Editing a minibinder against a histidine kinase

The target was a histidine kinase from the Bacteroidota/Chlorobiota group.

Target sequence: MGGGGGGHTEAAEHIDAARRSLGRMNELIEDMLTLTWSRREADEDEVAPVGFRDVAERCWPEVEGRKSSLTVETDANIVAHEGRLQQLLENLFRNAIEHGGEDVVVVVGLLSAEAPENETSAEGFFVEDDGPGIPEEKREKVLETGYTTTEDGTGLGLSIAWSVADSHGWDLSITDGREGGARFEIREAQVQQ

Starting binder: HYLKEIDEVIEKLENADSDDDVEDLIKEFKELIEEAAKGGVPVEELREAFAEFVKEFLKFIFR

The two are predicted to dock like this:
């Protein structure tokens, strides 16, 4: 009885891991269909100045019972494809809310507003939260499409954000937030005041 | 042979021109993954194929 149980238990664990991986794949399929349908509904507009406050506030999810909040520190325009910028922000906000707890605070603003005296005044914007952050060793992996298919993956959201940035020629990176959370920096996005 | 059919769907995705074609390819891909799993293809190989499909999908969506 004991000897057979040991080997059987390891096989059962492999089967359960396979079932979880297949379940993840089905969730990704549903996400891809949803994204395709959402794209079909949104008209493809040319790149143009987009009011950052307006789009960020529109993207902020209204979640009943949560005390999460968004702070927008700028009234500038971002030169972007509006629908795609909306997708980037929606996915970063969802990531913050899903991992930051019920009271997560998300701040968006301009990279230039934080640059001391024209030092490293890279043009662009950031999305920052006060949640648990993203471990440094995972920061490159969480943006990769291969990561989204692993059991540790979090769906397509960060891959979408990266793909939107890439399609604009922007550089998306992850660093430490000022309040200990994650900070997504989107560099080379043109800002108009 | 399952993986060969999956690769053909990925190639069609690389050449897709419309959202309707992409929707059809996602559904075809789903069916192929399910049949490959029933046919005993290891999950790790399916996961690798899935990652390639997702990569091409995002290229289409955001090109």
């Amino acid at each position: 009885m004991g000897g057979g149980g040991g080997g059987h238990t390891e096989a059962a664990e492999h089967i359960d891991a396979a079932r979880r991986s297949l379940g993840r794949m089905n969730e990704l399929i549903e996400d891809m269909l949803t994204l395709t349908w959402s794209r079909r509904e949104a008209d493809e507009d040319e790149v143009a100045p987009v009011g950052f406050r307006d789009v960020a506030e529109r993207c902020w999810p209204e979640v009943e019972g949560r005390k999460s909040s968004l702070t927008v520190e700028t009234d500038a325009n971002i030169v972007a494809h509006e629908g795609r910028l909306q997708q980037l922000l929606e996915n970063l906000f969802r990531n913050a809310i899903e991992h930051g707890g019920e009271d997560v605070v998300v701040v968006v603003g301009l990279l230039s507003a934080e640059a001391p005296e024209n030092e490293t005044s890279a043009e662009g914007f950031f999305v920052e939260d006060d949640g648990p952050g993203i471990p440094e060793e995972k920061r490159e992996k969480v943006l990769e499409t291969g990561y989204t298919t692993t059991e540790d993956g979090t769906g397509l959201g960060l891959s979408i954000a990266w793909s939107v940035a890439d399609s604009h020629g922007w550089d998306l990176s992850i660093t430490d937030g000022r309040e200990g959370g994650a900070r997504f920096e989107i560099r080379e996005a043109q800002v108009q005041q | 042979h399952y993986l060969k059919e999956i690769d053909e769907v990925i190639e069609k995705l690389e050449n897709a021109d419309s959202d309707d074609d992409v929707e059809d390819l996602i559904k075809e891909f789903k069916e192929l993954i399910e049949e490959a799993a029933k046919g005993g293809v290891p999950v790790e190989e399916l996961r690798e194929a899935f990652a390639e499909f997702v990569k091409e999908f995002l290229k289409f969506i955001f090109r």

Every structure and effect reported here came from computation, and none was measured.

The first variant was p.Phe50Tyr/p.Phe62Asn, both in binder helix 3. Phe50 had rested against target Met25, Leu28, Ile29, Met32 and Thr149, and Phe62 against target Arg84, Ile160, Ser163 and Val164. The model made this a likely poorer binder than the starting design. Tyr50 hydrogen-bonded to the Met25 backbone but left Leu28, Met32 and Thr149, while Asn62 only grazed the target. Lost nonpolar contact at either site could have been responsible.

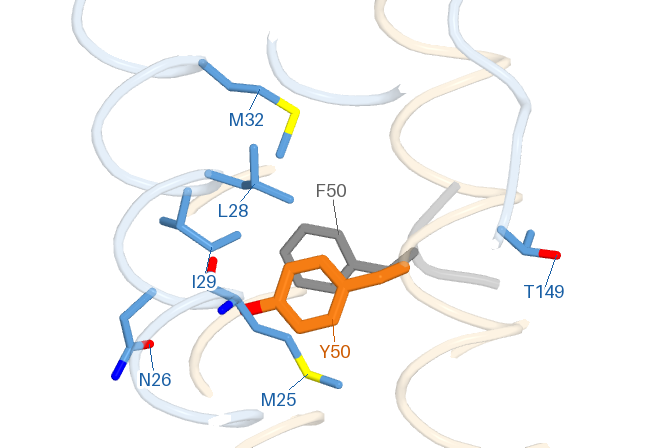
The p.Phe50Tyr edit near target Met25, Ile29 and Met32, with the old side chain gray, the new one orange and target residues blue. Here and below, any dashes link polar atoms that lie close in one sampled model; the description keeps to bonds found in a majority of the models.

In p.Ala37Met/p.Phe57Ile, helix 2 lost an alanine touching target Leu22, and helix 3 a ring lying on target Met32 and Leu35. Relative to the current lead, still the starting design, predicted binding was worse. Met37 additionally reached Ala18, but Ile57 kept only Met32, perhaps being too short to span both residues.

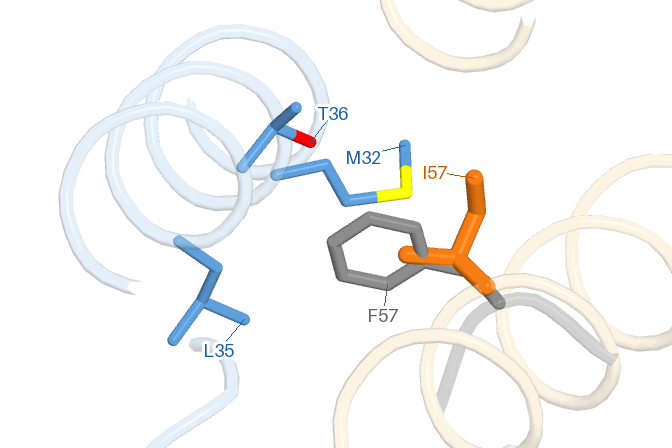
The p.Phe57Ile edit with target Met32, Leu35 and Thr36.

Next came p.Arg47Asn/p.Phe57Met, which replaced the same ring along with a helix 3 arginine lying against target Thr149 and Thr150. Computed binding was diminished. Asn47 retained only Thr150 and Met57 only Met32. Both replacements for Phe57 had thus let go of Leu35, though neither was tested alone.

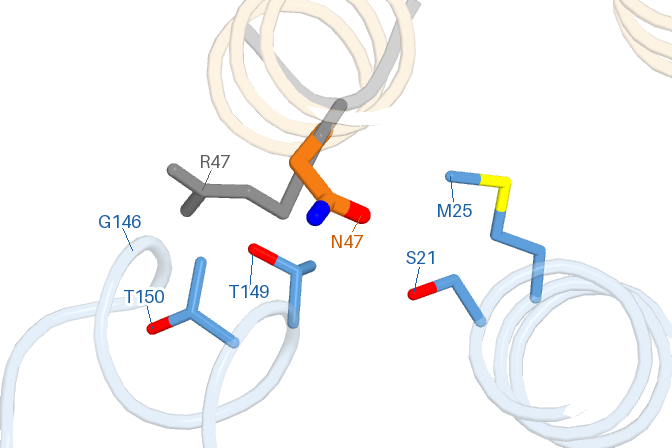
The p.Arg47Asn edit with target Thr149 and Thr150.

With p.Arg47Gln/p.Ala51Leu, the arginine on those threonines changed together with a helix 3 alanine that skimmed target Thr145, Gly146 and Thr149. The prediction was looser binding. Gln47 hydrogen-bonded to target Ser21 instead, and Leu51 met target Tyr147. Binder Phe50 lost Thr149 and Val54 lost Thr145, suggesting that helix 3 sat less snugly there.

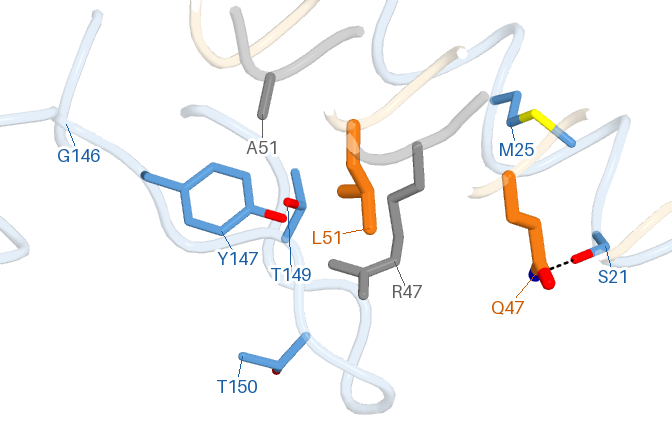
The p.Arg47Gln/p.Ala51Leu edits with target Ser21, Tyr147, Thr149 and Thr150.

The p.Asp20Asn/p.Phe50Lys variant altered a helix 2 salt bridge to target Arg40 and the ring over the Met25 patch. According to the model, it had little effect on binding, and the current lead stayed. Asn20 had no stable partner and Lys50 touched only Met25. New helix 2 contacts with target Ile29, Leu33 and Thr36 may have compensated; in any case, neither original side chain looked indispensable.

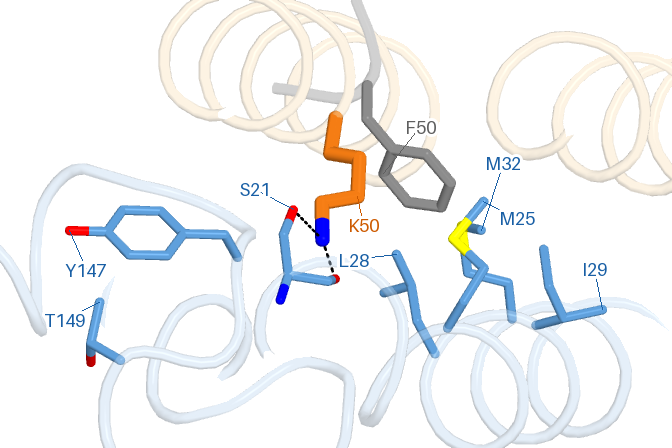
The p.Phe50Lys edit with target Met25, Leu28, Ile29 and Met32.

In p.Arg47Glu/p.Ala51Val, the arginine on target Thr149 and Thr150 and the alanine near Thr145 were replaced again. The binder's modelled hold was weaker. Glu47 turned to target Ser21 and Met25, and Val51 brushed Tyr147. The losses elsewhere matched those with Gln47 and Leu51, so removing the arginine or enlarging the alanine probably disturbed the same fit.

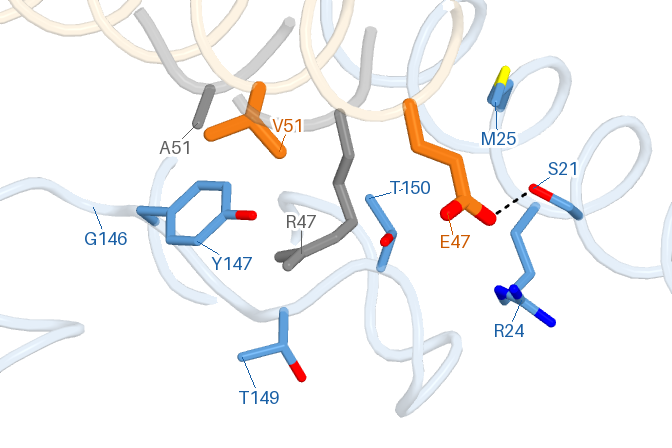
The p.Arg47Glu/p.Ala51Val edits with target Ser21, Met25 and Tyr147.

Before p.Glu23Leu/p.Lys55Tyr, Glu23 in helix 2 had hydrogen-bonded to target Trp37 and paired with Arg40, while Lys55 in helix 3 hardly reached target Thr145. The variant was likely a poorer binder than the current lead. Leu23 lay against Leu33, Thr36 and Trp37, and Tyr55 against Tyr147, but other helix 3 contacts with Thr145 and Thr149 disappeared. The new packing apparently did not repay these losses and the missing polar bonds.

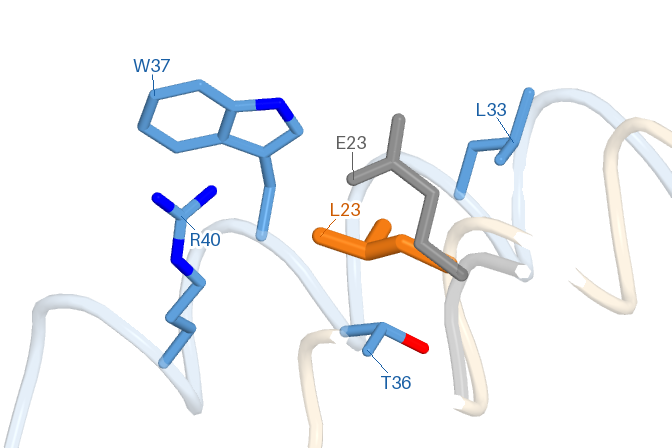
The p.Glu23Leu edit with target Leu33, Thr36, Trp37 and Arg40.

The p.Val54Met/p.Ile61Gln edits both fell in helix 3. Val54 had touched target Met32 and Thr145, and Ile61 target Leu35 and Arg39, with a backbone hydrogen bond to the latter. This variant was predicted to bind better and became the current lead. Met54 extended to Leu28, and Gln61 added a hydrogen bond to the Leu35 backbone. Both preserved the old contacts, and either addition could have helped.

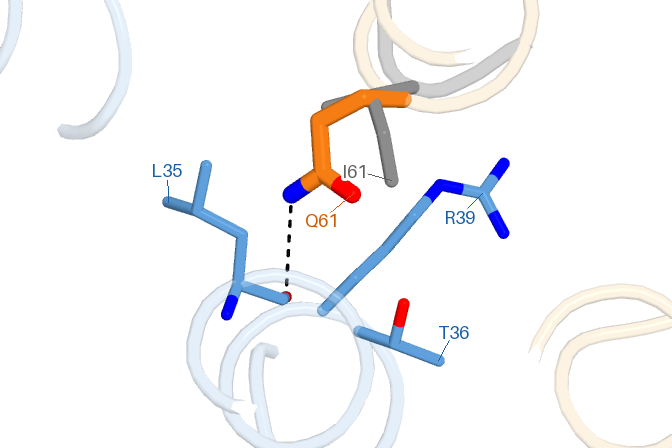
The p.Ile61Gln edit with target Leu35, Thr36 and Arg39.

Then p.Glu34Lys/p.Phe62Lys was examined. Glu34 in helix 2 had only skirted target Asn26, whereas Phe62 now lay among target Arg84, Gln87, Ile160, Ser163 and Val164. Predicted binding was diminished. Lys34 found no lasting partner, and Lys62 left the pocket, merely brushing Thr145. A positive charge probably suited neither its nonpolar wall nor Arg84.

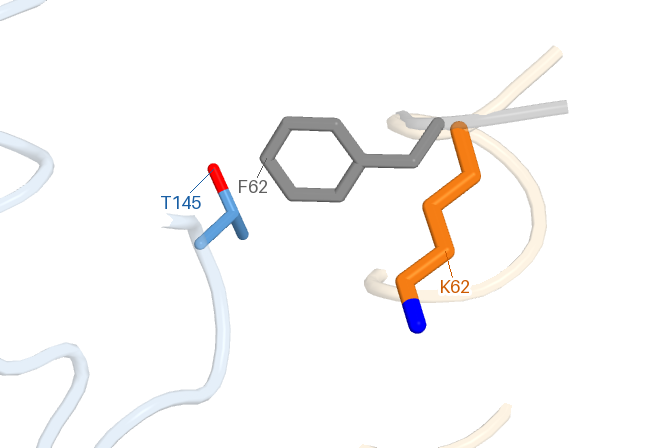
The p.Phe62Lys edit near target Thr145, with the old binder laid onto the new pose.

On its own, p.Phe62Tyr added a hydroxyl to the ring in that pocket, where the binder backbone also bonded to target Arg84. The model gave tighter binding, and this became the current lead. Tyr62 retained the phenylalanine's contacts and hydrogen-bonded to target Gln87, the likely source of the gain.

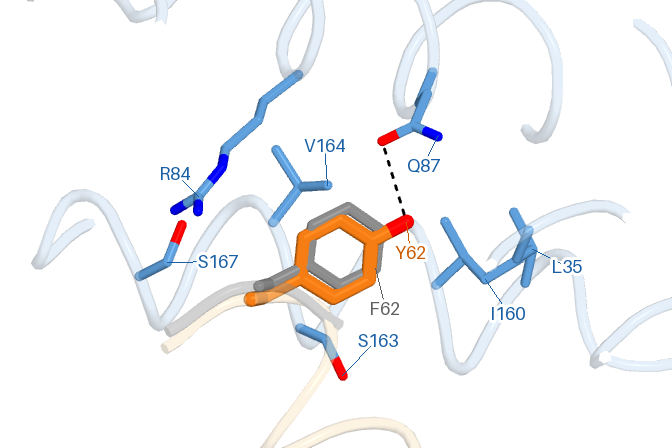
The p.Phe62Tyr edit with target Arg84, Gln87, Ile160, Ser163 and Val164.

The p.Gln61Met/p.Tyr62Phe variant changed the side chains bonded to the target's Leu35 backbone and Gln87. According to the model, it greatly diminished binding. Both replacements stayed well packed, but those hydrogen bonds were gone. The drop exceeded the earlier gain from Tyr62, suggesting that Gln61 mattered too.

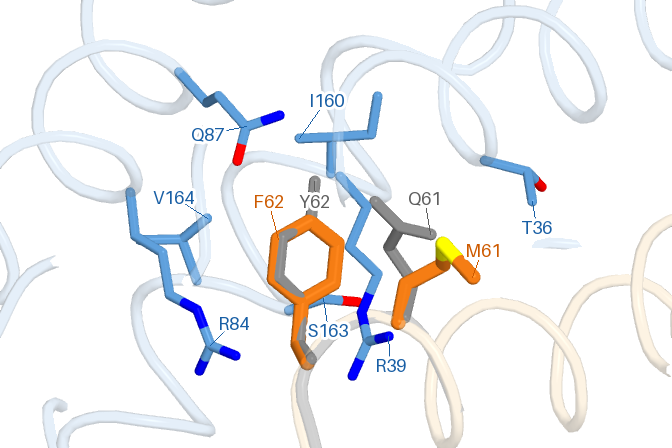
The p.Gln61Met/p.Tyr62Phe edits with target Thr36, Arg39, Arg84 and Gln87.

In p.Asp19Phe/p.Phe50Leu, helix 2 gave up an aspartate that paired with target Arg39 and touched Arg40, and helix 3 its ring over the Met25 patch. The modelled hold was stronger, making this the current lead. Phe19 lay against Thr36 and both arginines, whose long side chains offer a ring a good surface. Leu50 kept Met25, Leu28 and Thr149, while binder Phe29, Leu46 and Met54 gained target Ile29, Met25 and Thr148, respectively. The smaller leucine may have let its neighbors settle closer, though the credit could not be divided.

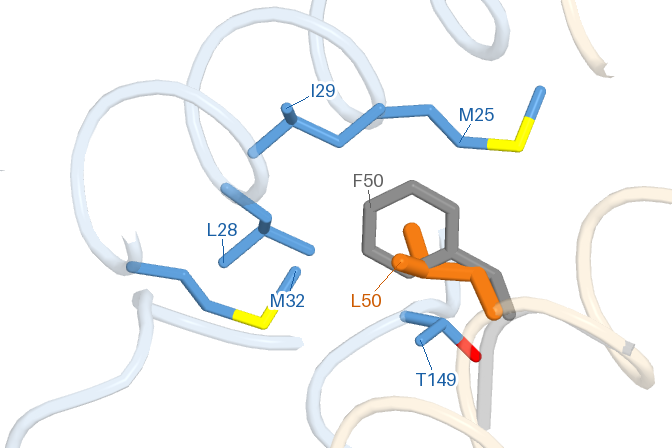
The p.Phe50Leu edit with target Met25, Leu28 and Thr149.

Next, p.Arg47Asn/p.Leu50Tyr replaced the arginine on target Thr149 and Thr150 and the leucine on Met25, Leu28 and Thr149. It was likely a far poorer binder than the current lead. Asn47 bonded to Ser21 but lost Thr149, Tyr50 traded Leu28 for Ile29, and binder Met54 lost Thr148. Each edit had already appeared in a weaker variant, so either might have unsettled this region.

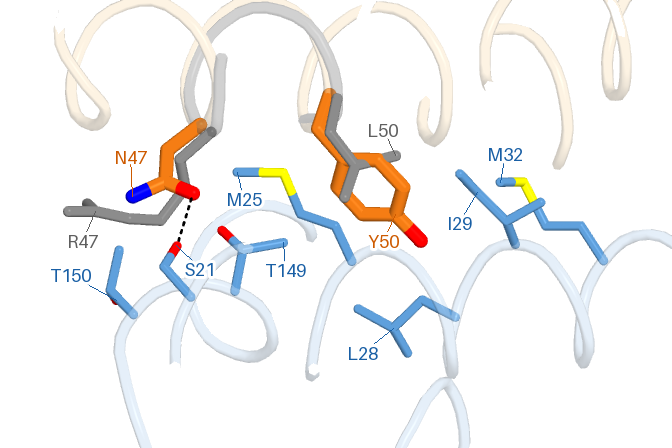
The p.Arg47Asn/p.Leu50Tyr edits with target Ser21, Met25, Leu28 and Thr149.

Both p.Glu23Asp/p.Lys30Pro edits lay in helix 2. Glu23 had bonded to target Trp37 and Arg40, and Lys30 had touched target Ile29 and paired with Glu30. Relative to the current lead, predicted binding was much worse. The shorter Asp23 kept Arg40 but exchanged Trp37 for Thr36. Pro30 lost the salt bridge and, lacking a backbone NH, may also have distorted the helix.

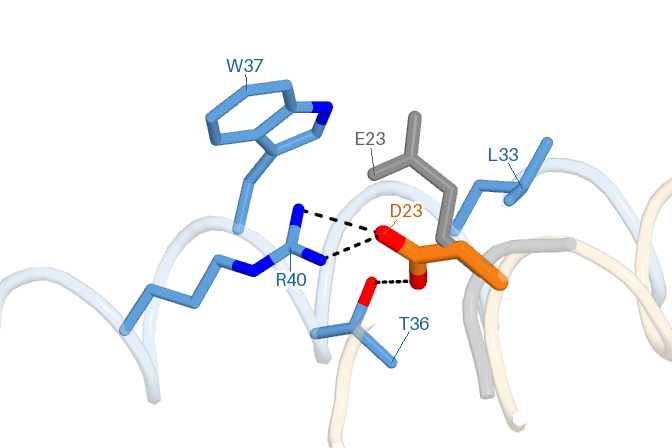
The p.Glu23Asp edit with target Thr36, Trp37 and Arg40.

The single edit p.Ala51Asp was made where the alanine now sat against target Thr145 and bonded to it through the backbone. Computed binding was greatly diminished. The model could not place the binder reliably, so no new contacts could be read. Probably this close approach left little room for a larger side chain, particularly a charged one.

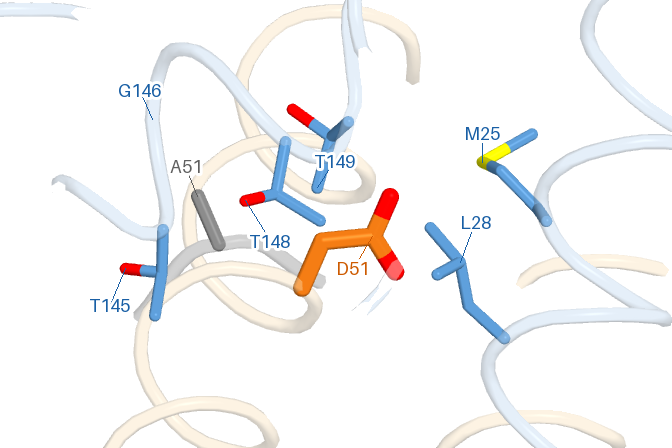
The p.Ala51Asp edit near target Thr145 and Gly146, with the variant laid onto the earlier design's pose.

With p.Phe29Tyr/p.Gln61Arg, the changes fell on a helix 2 ring touching target Ile29 and on the glutamine, which lay against target Leu35 and Arg39 and now hydrogen-bonded to Thr36. The prediction was far looser binding. Again the placement was too uncertain for contacts to explain it. Repulsion between Arg61 and target Arg39 was plausible, as was a poorly accommodated hydroxyl on Tyr29.

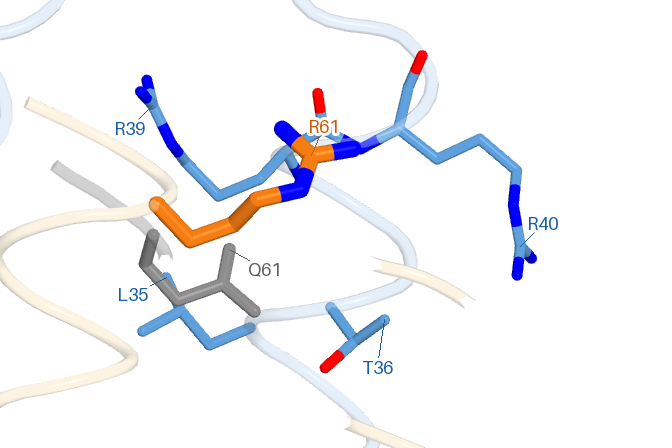
The p.Gln61Arg edit near target Leu35, Thr36 and Arg39, with the variant laid onto the earlier design's pose.

The p.Met54Val/p.Gln61Ile variant restored two starting residues, replacing the methionine among target Leu28, Met32, Thr145, Thr148 and Leu156 and the glutamine bonded to Thr36 and Arg39. According to the model, it diminished binding. Val54 lost Leu28 and both threonines while gaining Gly146, and Ile61 made no hydrogen bonds. This supported the value of the Met54 and Gln61 pair without separating their contributions.

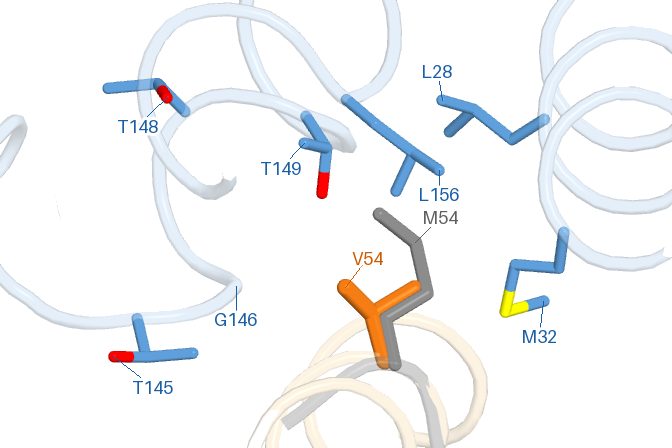
The p.Met54Val edit with target Leu28, Met32, Thr145, Thr148 and Leu156.

The best design overall carried p.Asp19Phe/p.Phe50Leu/p.Val54Met/p.Ile61Gln/p.Phe62Tyr. It was predicted to bind far better than the start, with a confidently modelled interface.

Final binder: HYLKEIDEVIEKLENADSFDDVEDLIKEFKELIEEAAKGGVPVEELREALAEFMKEFLKFQYR

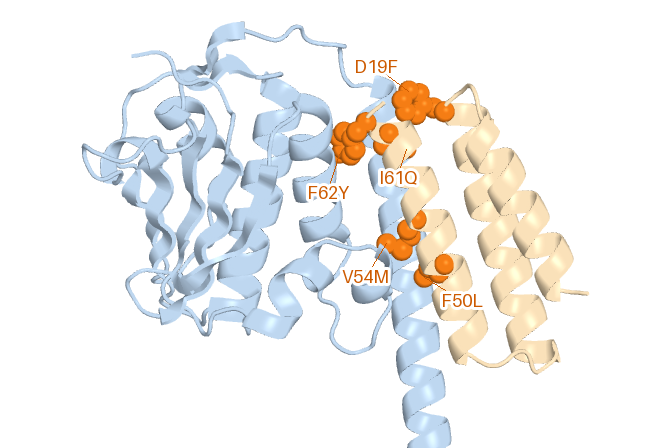
The whole final complex, with the target pale blue, the binder pale orange and the side chains that differ from the start as orange spheres.

The predictions favored a binder whose helix 3 covered the target's nonpolar stripe of Met25, Leu28, Met32 and Leu35 with leucine at 50, a long methionine at 54 and phenylalanine at 57. Beside the target's Thr145 to Thr150 stretch, they favored a small alanine at binder position 51 and the long arginine at 47. Near the helix end, the preference was for packing combined with hydrogen bonding: neutral Gln61 by target Leu35, Thr36 and Arg39, and Tyr62 filling the Ile160 and Val164 pocket while reaching Gln87. On helix 2, the favored design had Phe19 across the target's Arg39 and Arg40, Glu23 bridging to Trp37 and Arg40, and Lys30 paired with Glu30.

The predictions argued against aspartate at binder position 51, and less directly against a small polar or charged residue at 62, tyrosine at 50, arginine at 61 or proline within helix 2. Only the effects of Tyr62 and Asp51 were computed as single edits, so the other preferences remained inferences from paired changes.